# Designing a minibinder against an Amborella helical protein

The target is the bifunctional inhibitor/plant lipid transfer protein/seed storage helical domain-containing protein from Amborella trichopoda.

Target sequence: MAKNVVLFFTLIVLGSSIAQQTPQCQEMQREEMVRDLTPCLSYLTADVNSPDTLCCSGVQNVNAGANSRDMRQSICVCLKEVANGILNLKDDRAAALPGLCGVKLNIPISKSTDCTK

Starting minibinder: MSEKKKEKALELIKEARKVVRKLKNADSKPVVNYAFLIFYTEQQVEAGKPAGKIAEKLYDNLEKDKDVFKDEKDKENWKEAFKLAKQLKKLLNQ

A model of the two together, with the target as the first chain:
């Protein structure tokens, strides 16, 4: 009984530590970002002319995690990896997307971003 | 689409996501692409919208990448992902 409780608490603590101090793009963070930006695919690939409400909610969710320099750097790395996974991504649309959604995202959605600064 | 078809599709989607998560290719680009197509398929299925073309893109991209995965565990997981994508493509284009 006590061993199982300690094991559960240990797993929770490890998860929290990963979320706090990871300047790289972690698998769970990348997958959540993919989920958030999936509604934006049709705009980003030029199948439609404007992002919809679900897309803009996703952009807002990405921005909500950018509350420290370390988190902004990890989000930058994630956005770069995620952008590279979008087939036929239109770079000008990716650059315009935060503004079109009314989101003050100071991190580019780009395949080529320099995330060291 | 029928509730039974929707439930089967979401089951296949869930399994495909689990298997794709296991692919540890040094270049994350193909794995991110599969993840997008799986989430996009899921979004359309949940909304009751057509998802057959998206499932076909997932199948086609996995087929194209047959020889990209060199590690033995990745090859096993690719085969399973491809099998699931074939089932999903067939189901969603009925």
């Amino acid at each position: 009984m006590a061993k199982n409780v300690v094991l559960f608490f240990t797993l929770i603590v490890l998860g929290s530590s990963i979320a706090q101090q990871t300047p790289q793009c972690q698998e769970m963070q990348r997958e959540e970002m993919v989920r958030d930006l999936t509604p934006c695919l049709s705009y980003l690939t030029a199948d439609v002319n404007s992002p919809d409400t679900l897309c803009c909610s996703g952009v807002q969710n990405v921005n909500a995690g950018a509350n420290s320099r370390d988190m902004r750097q990890s989000i930058c790395v994630c956005l770069k990896e995620v952008a590279n996974g979008i087939l036929n991504l239109k770079d000008d649309r990716a650059a315009a997307l935060p503004g079109l959604c009314g989101v003050k995202l100071n991190i580019p959605i780009s395949k080529s971003t320099d995330c060291t600064k | 689409m029928s509730e039974k078809k929707k439930e089967k599709a979401l089951e296949l989607i869930k399994e495909a996501r689990k298997v794709v998560r296991k692919l540890k290719n040094a270049d994350s680009k193909p794995v991110v692409n599969y993840a997008f197509l799986i989430f996009y398929t899921e979004q359309q299925v949940e909304a009751g919208k057509p998802a057959g073309k998206i499932a076909e893109k997932l199948y086609d991209n996995l087929e194209k990448d047959k020889d990209v995965f060199k590690d033995e565990k990745d090859k096993e997981n690719w085969k399973e992902a491809f099998k699931l994508a074939k089932q999903l493509k067939k189901l969603l284009n009925q």

All structures here are computer models, and all effects on binding are predicted from them rather than measured.

## Step 1

The binder swaps S28->P, K29->D and F39->Q are expected to reduce affinity. Positions 28 and 29 lose faint contacts with target E81, N84 and G85. Glutamine 39 keeps the phenylalanine's contacts with target V34, R35 and T38 but misses E31. No single swap can be blamed, and the starting design remains the incumbent, the best so far.

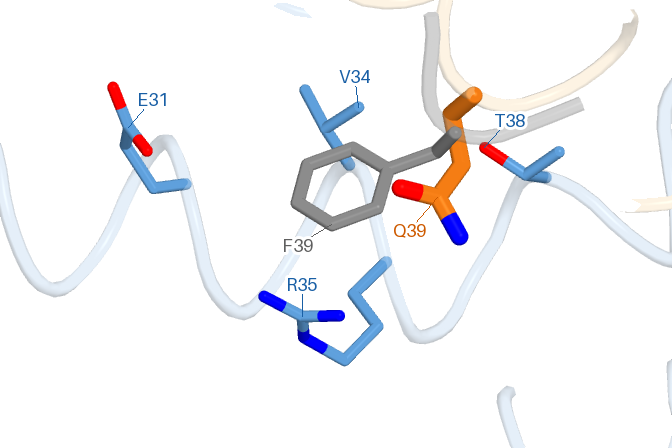
F39->Q near target E31, V34, R35 and T38, with the old side chain gray, the new orange and target residues blue. The close-ups each come from a single predicted structure, whose polar contacts are dashed; the description keeps to bonds found in a majority of the models.

## Step 2

V32->I with F39->N is predicted to be beneficial, and both carry forward. Isoleucine 32 stays against target R30 and G85 while trading V82 for E81, and binder K29 settles onto target N84. Asparagine 39 meets only target T38, suggesting that a broad aromatic contact there is dispensable.

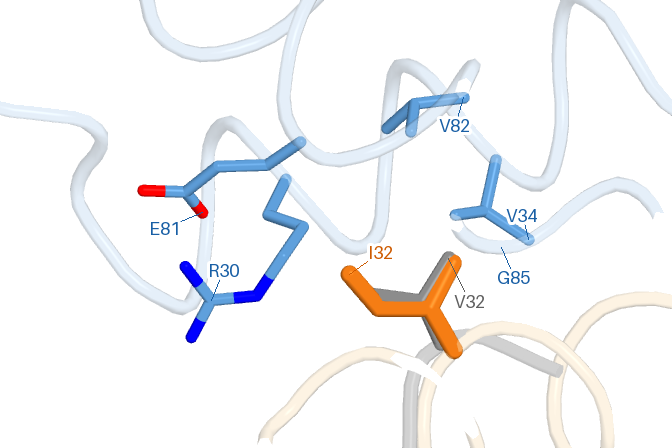
V32->I among target R30, E81, V82 and G85.

## Step 3

Together, K29->S, N33->L and N39->L are predicted to be strongly deleterious. The variant cannot be placed reliably on the target, so its contacts are unknown. One possible cause is that a leucine side chain cannot reproduce the hydrogen bond from binder N33 to the backbone of target G85.

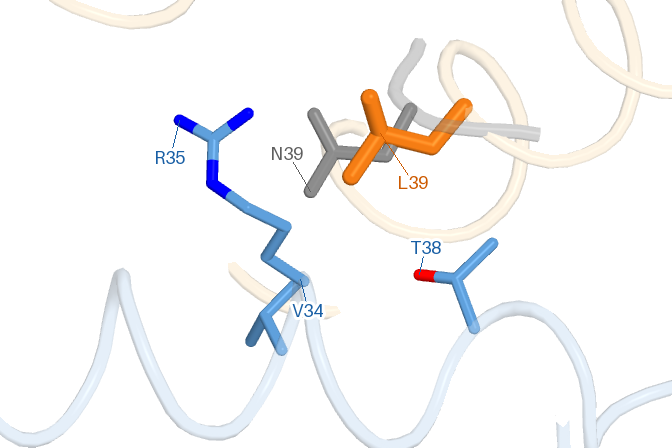
N39->L beside target V34, R35 and T38.

## Step 4

K29->T, A35->V and Y40->I are expected to reduce affinity sharply. Threonine 29 retains target N84, and valine 35 fits more closely against target V34. Isoleucine 40 keeps target L41 but loses T38, and binder Q43 leaves target P39. These losses may outweigh the gains, which include binder I32 reaching target V82 and binder N39 hydrogen-bonding to target T38.

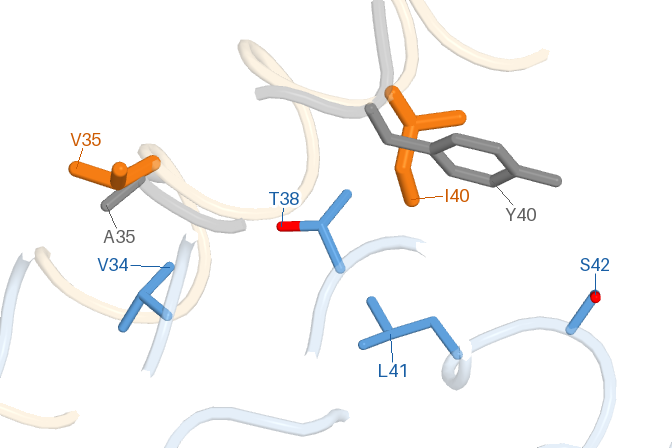
Y40->I and A35->V with target V34, T38 and L41.

## Step 5

Pairing I32->T with Y40->F is predicted to be highly deleterious. Phenylalanine 40 preserves the contacts with target T38 and L41, whereas threonine 32 loses target R30 and E81, keeping only G85. The smaller, more polar residue at 32 is the likelier cause, though the missing tyrosine hydroxyl may contribute.

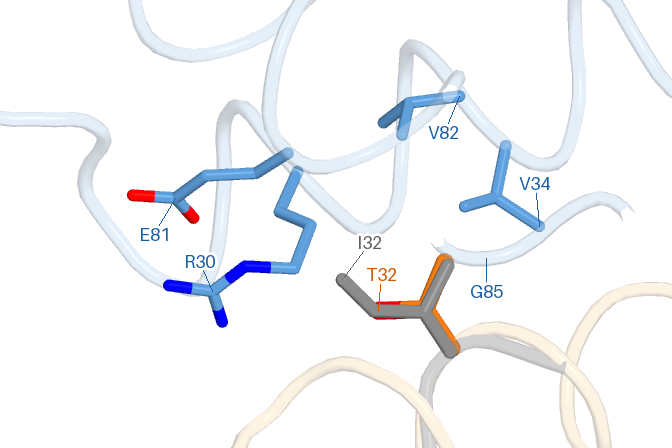
I32->T near target R30, E81 and G85.

## Step 6

V19->I, R21->K and Q43->L are expected to enhance affinity, and all join the incumbent. Position 19 has no lasting target contact, lysine 21 maintains the salt bridge to target E31, and leucine 43 rests on target P39 as glutamine did. The partners are unchanged, but leucine plausibly suits the nonpolar proline ring better.

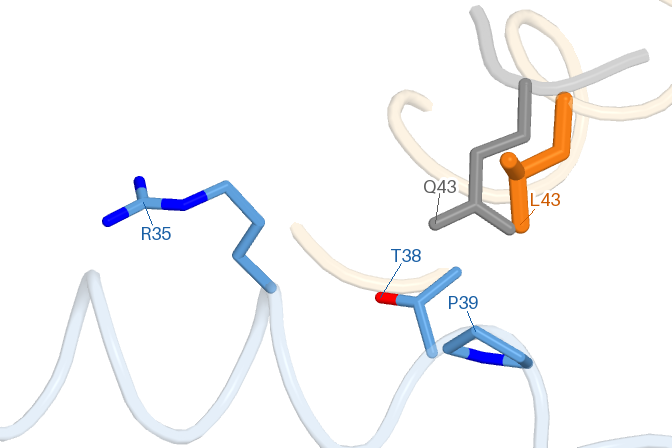
Q43->L beside target R35, T38 and P39.

## Step 7

The combination of K21->R and F36->Y is predicted to be deleterious. Arginine 21 still pairs with target E31 but approaches the positive target R35. Binder F36 occupies a largely hydrophobic patch of target V34, L37, T38, L41, V82 and I86. Tyrosine keeps these contacts, adds target G85 and hydrogen-bonds to the target V82 backbone. Charge repulsion or the cost of burying a hydroxyl could offset that bond.

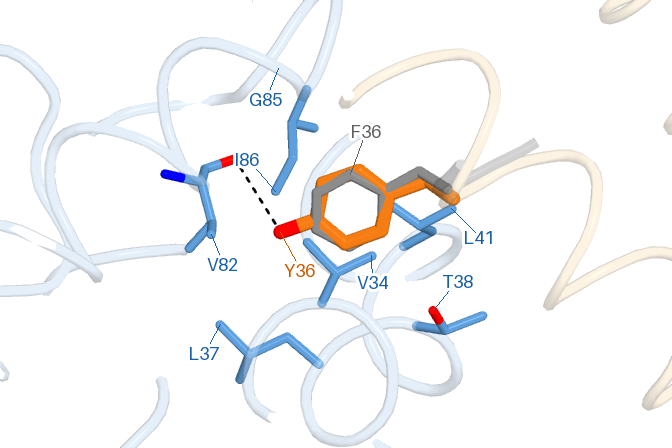
F36->Y among target V34, L37, L41, V82 and I86.

## Step 8

F36->Y, now with L43->R, is expected to reduce affinity greatly. No dependable bound arrangement emerges. Both swaps add polarity where the incumbent meets nonpolar target surface, around V82 and at P39, which may explain the result.

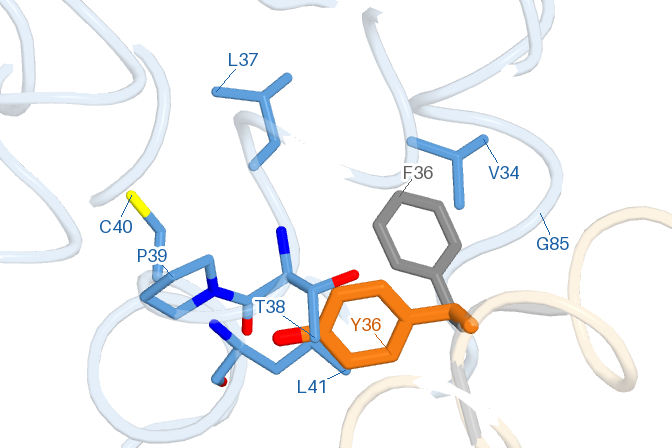
F36->Y, overlaid on the earlier design's pose, near target V34, L37, T38 and L41.

## Step 9

F36->I, N39->W and Y40->H are predicted to be severely deleterious. Isoleucine 36 gains target G85 but loses L37 and T38, and histidine 40 also loses target T38. Tryptophan 39 spreads across target V34, R35 and T38, yet apparently cannot compensate for poorer coverage of the hydrophobic patch.

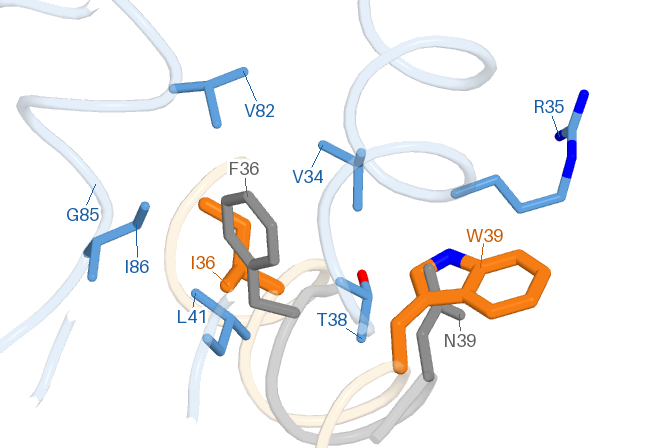
F36->I and N39->W with target V34, R35, T38 and V82.

## Step 10

A35->S plus Y40->A is predicted to be neutral, so the incumbent stays. Position 35 still just grazes target V34, while alanine 40 gives up most of the contact with target T38 and L41. The tyrosine ring thus seems to contribute less than its placement suggests, which weakens it as an explanation for earlier losses.

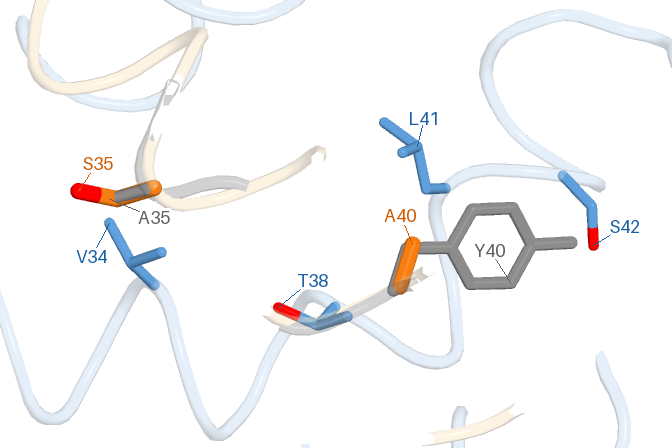
Y40->A and A35->S near target V34, T38 and L41.

## Step 11

With N33->H, A35->R and N61->E, affinity is expected to stay about the same, and none is kept. Histidine 33 retains target L87 but loses the bond to target G85, and position 61 loses its faint touch on target L87. Arginine 35 forms a salt bridge with target E27 while lying against the like-charged target R30, and binder D27 nears target E81. Gains and penalties may cancel.

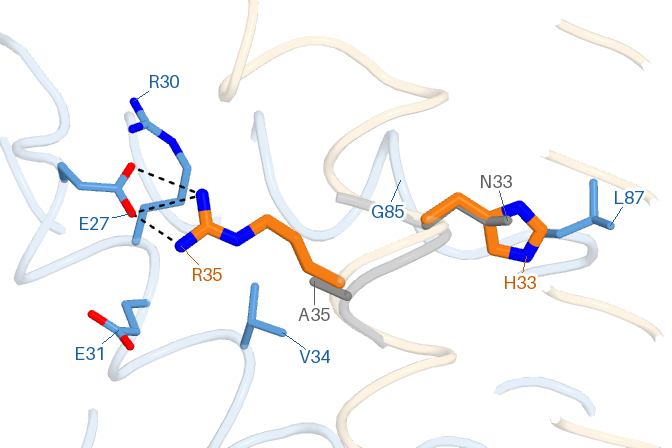
N33->H and A35->R with target E27, R30, G85 and L87.

## Step 12

K21->R and N61->G are predicted to be neutral and are not adopted. Arginine again bridges to target E31 near target R35, which binder R17 also approaches. Glycine 61 makes no lasting contact, and binder N33 lets go of target G85 and L87. These unfavorable-looking changes do not explain the level outcome.

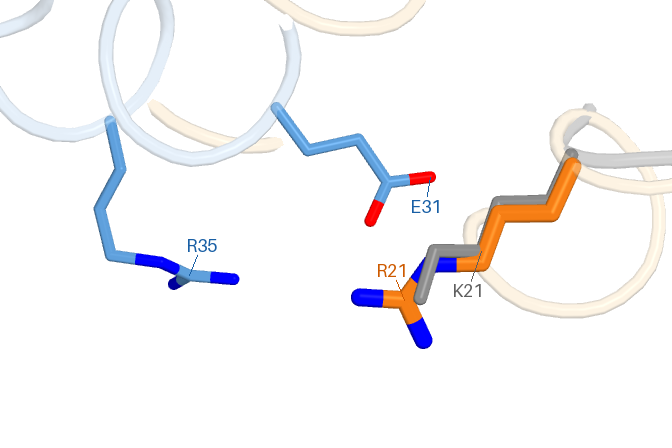
K21->R beside target E31 and R35.

## Step 13

The swaps L43->A and K57->R are expected to reduce affinity substantially. Alanine 43 no longer reaches target P39, while position 57 only skims target D47 with either side chain. Loss of the leucine's hydrophobic contact is the more plausible cause.

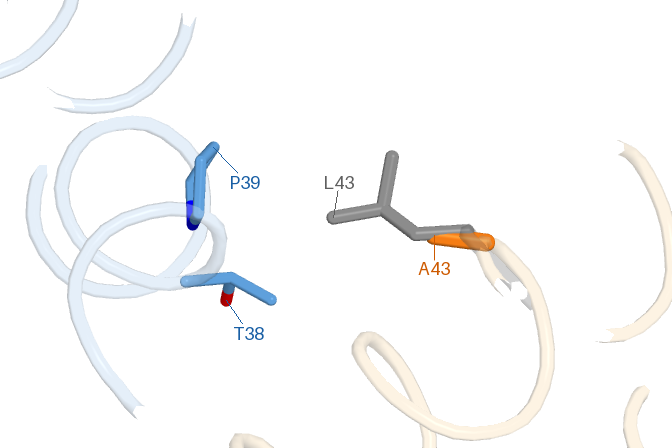
L43->A near target T38 and P39.

## Step 14

K24->R combined with F36->M is predicted to be strongly deleterious. Loop position 24 loses only a marginal contact with target E27. Methionine 36 keeps target V34, L37, V82 and I86 but misses T38 and L41, suggesting that a flexible chain covers this patch less well than a flat ring.

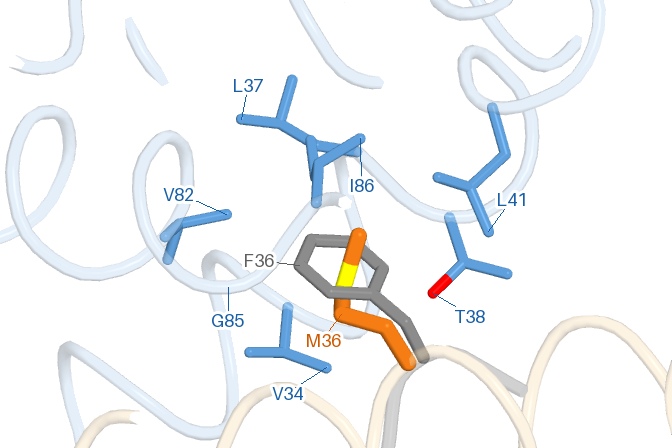
F36->M among target V34, L37, T38, L41 and V82.

## Step 15

A35->E, N39->T and Y40->K are expected to reduce affinity. Glutamate 35 gains a salt bridge with target R30, threonine 39 stays on target T38, and lysine 40 exchanges target L41 for a hydrogen bond to target S42. The new polar interactions may not repay the cost of stripping water from charged groups.

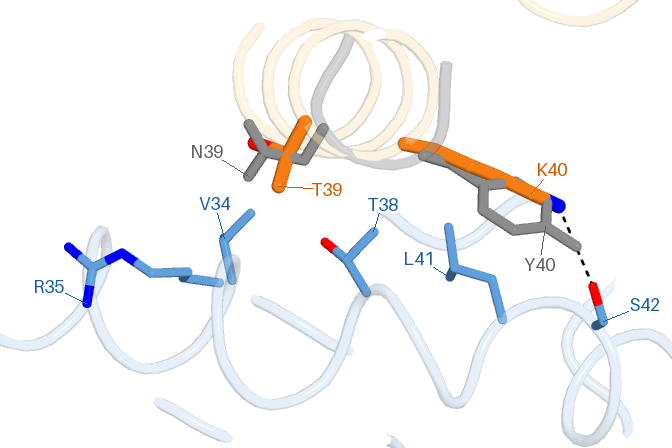
Y40->K and N39->T with target T38, L41 and S42.

## Step 16

Introducing N33->K, N39->F and Y40->F is predicted to be deleterious. Lysine 33 keeps target L87 but drops the bond to target G85. Phenylalanine 39 regains target E31, V34 and R35, and position 40 keeps its partners. Since the same bond disappears in neutral steps, the contacts give no clear explanation.

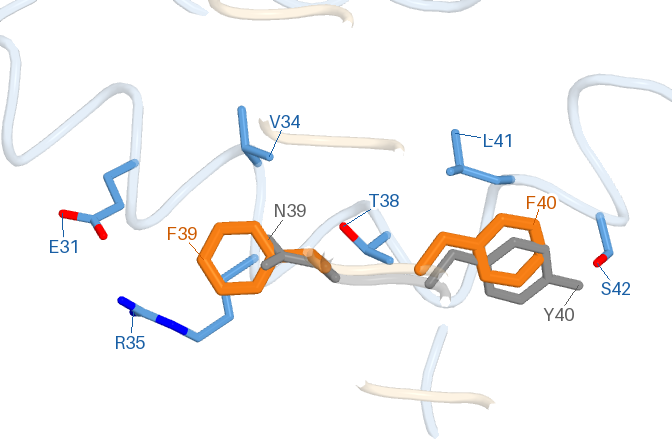
N39->F and Y40->F near target E31, V34, R35, T38 and L41.

## Step 17

K29->Y, N33->T and L43->V are together expected to reduce affinity. Tyrosine 29 touches target E81 as well as N84, and threonine 33 preserves the asparagine's interactions. Valine 43, however, leaves target P39 and merely brushes T38, again suggesting that this position needs leucine's reach.

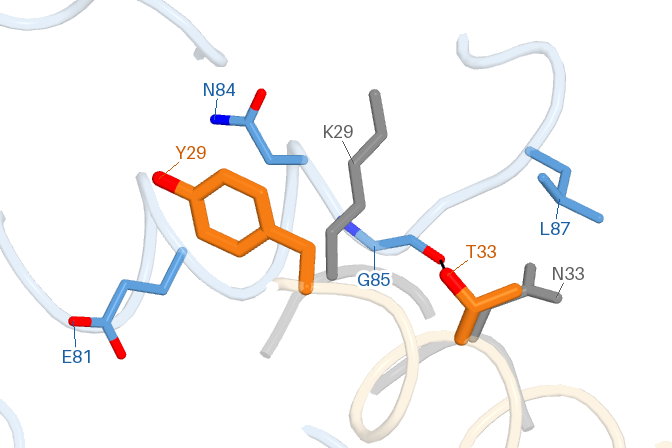
K29->Y and N33->T with target E81, N84, G85 and L87.

## Step 18

K29->P with N61->S is predicted to be beneficial, and both are kept. Proline 29 holds the contact with target N84, and serine 61 stays at the fringe of target L87. Binder N33 loses its bond to target G85 and binder D27 nears the like-charged target E81, so contacts do not explain the gain. Proline may stabilize the start of the binder's second helix.

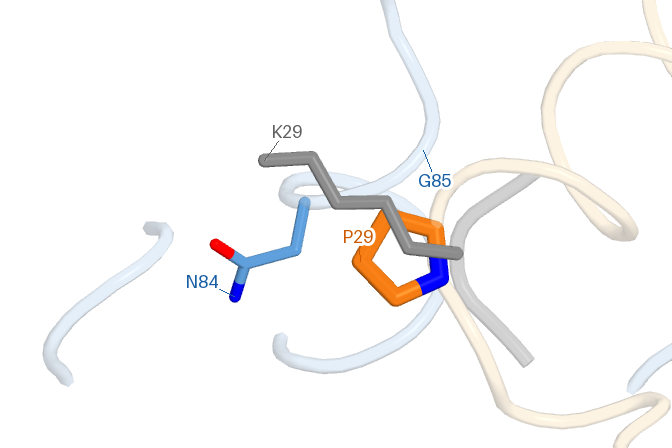
K29->P beside target N84 and G85.

## What this target wants from a binder

The best design carries V19->I, R21->K, K29->P, V32->I, F39->N, Q43->L and N61->S. Together they are expected to enhance affinity greatly over the start, and the interface is modelled with confidence.

Final sequence: MSEKKKEKALELIKEARKIVKKLKNADSPPVINYAFLINYTELQVEAGKPAGKIAEKLYDSLEKDKDVFKDEKDKENWKEAFKLAKQLKKLLNQ

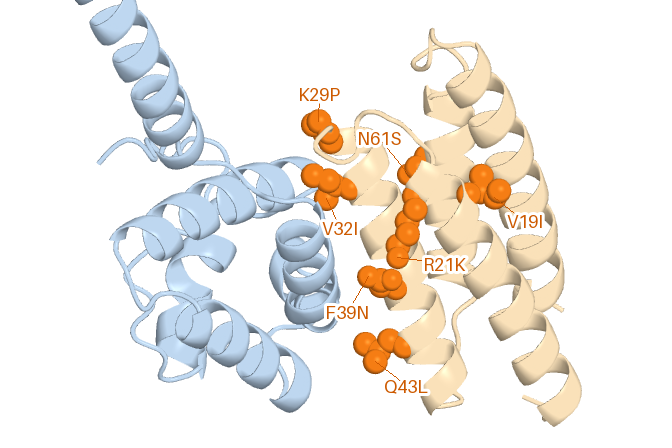
The final complex, with the target pale blue, the binder pale orange and side chains that differ from the start as orange spheres.

The predictions favor a nonpolar face on the binder's second helix: phenylalanine at 36 in the hydrophobic patch, isoleucine at 32 against target R30, E81, V82 and G85, and leucine at 43 on target P39. Around it, binder K21 and K57 form salt bridges with target E31 and D47, respectively. Proline suits position 29, asparagine suffices at 39, and the ring at 40 appears dispensable, although only the alanine variant holds level.

Because swaps always come in groups, these assignments are inferences. The predictions disfavor replacing binder F36, shortening or adding polarity to positions 32 and 43, and pursuing bulk at 39 or extra polar bonds at the expense of hydrophobic fit.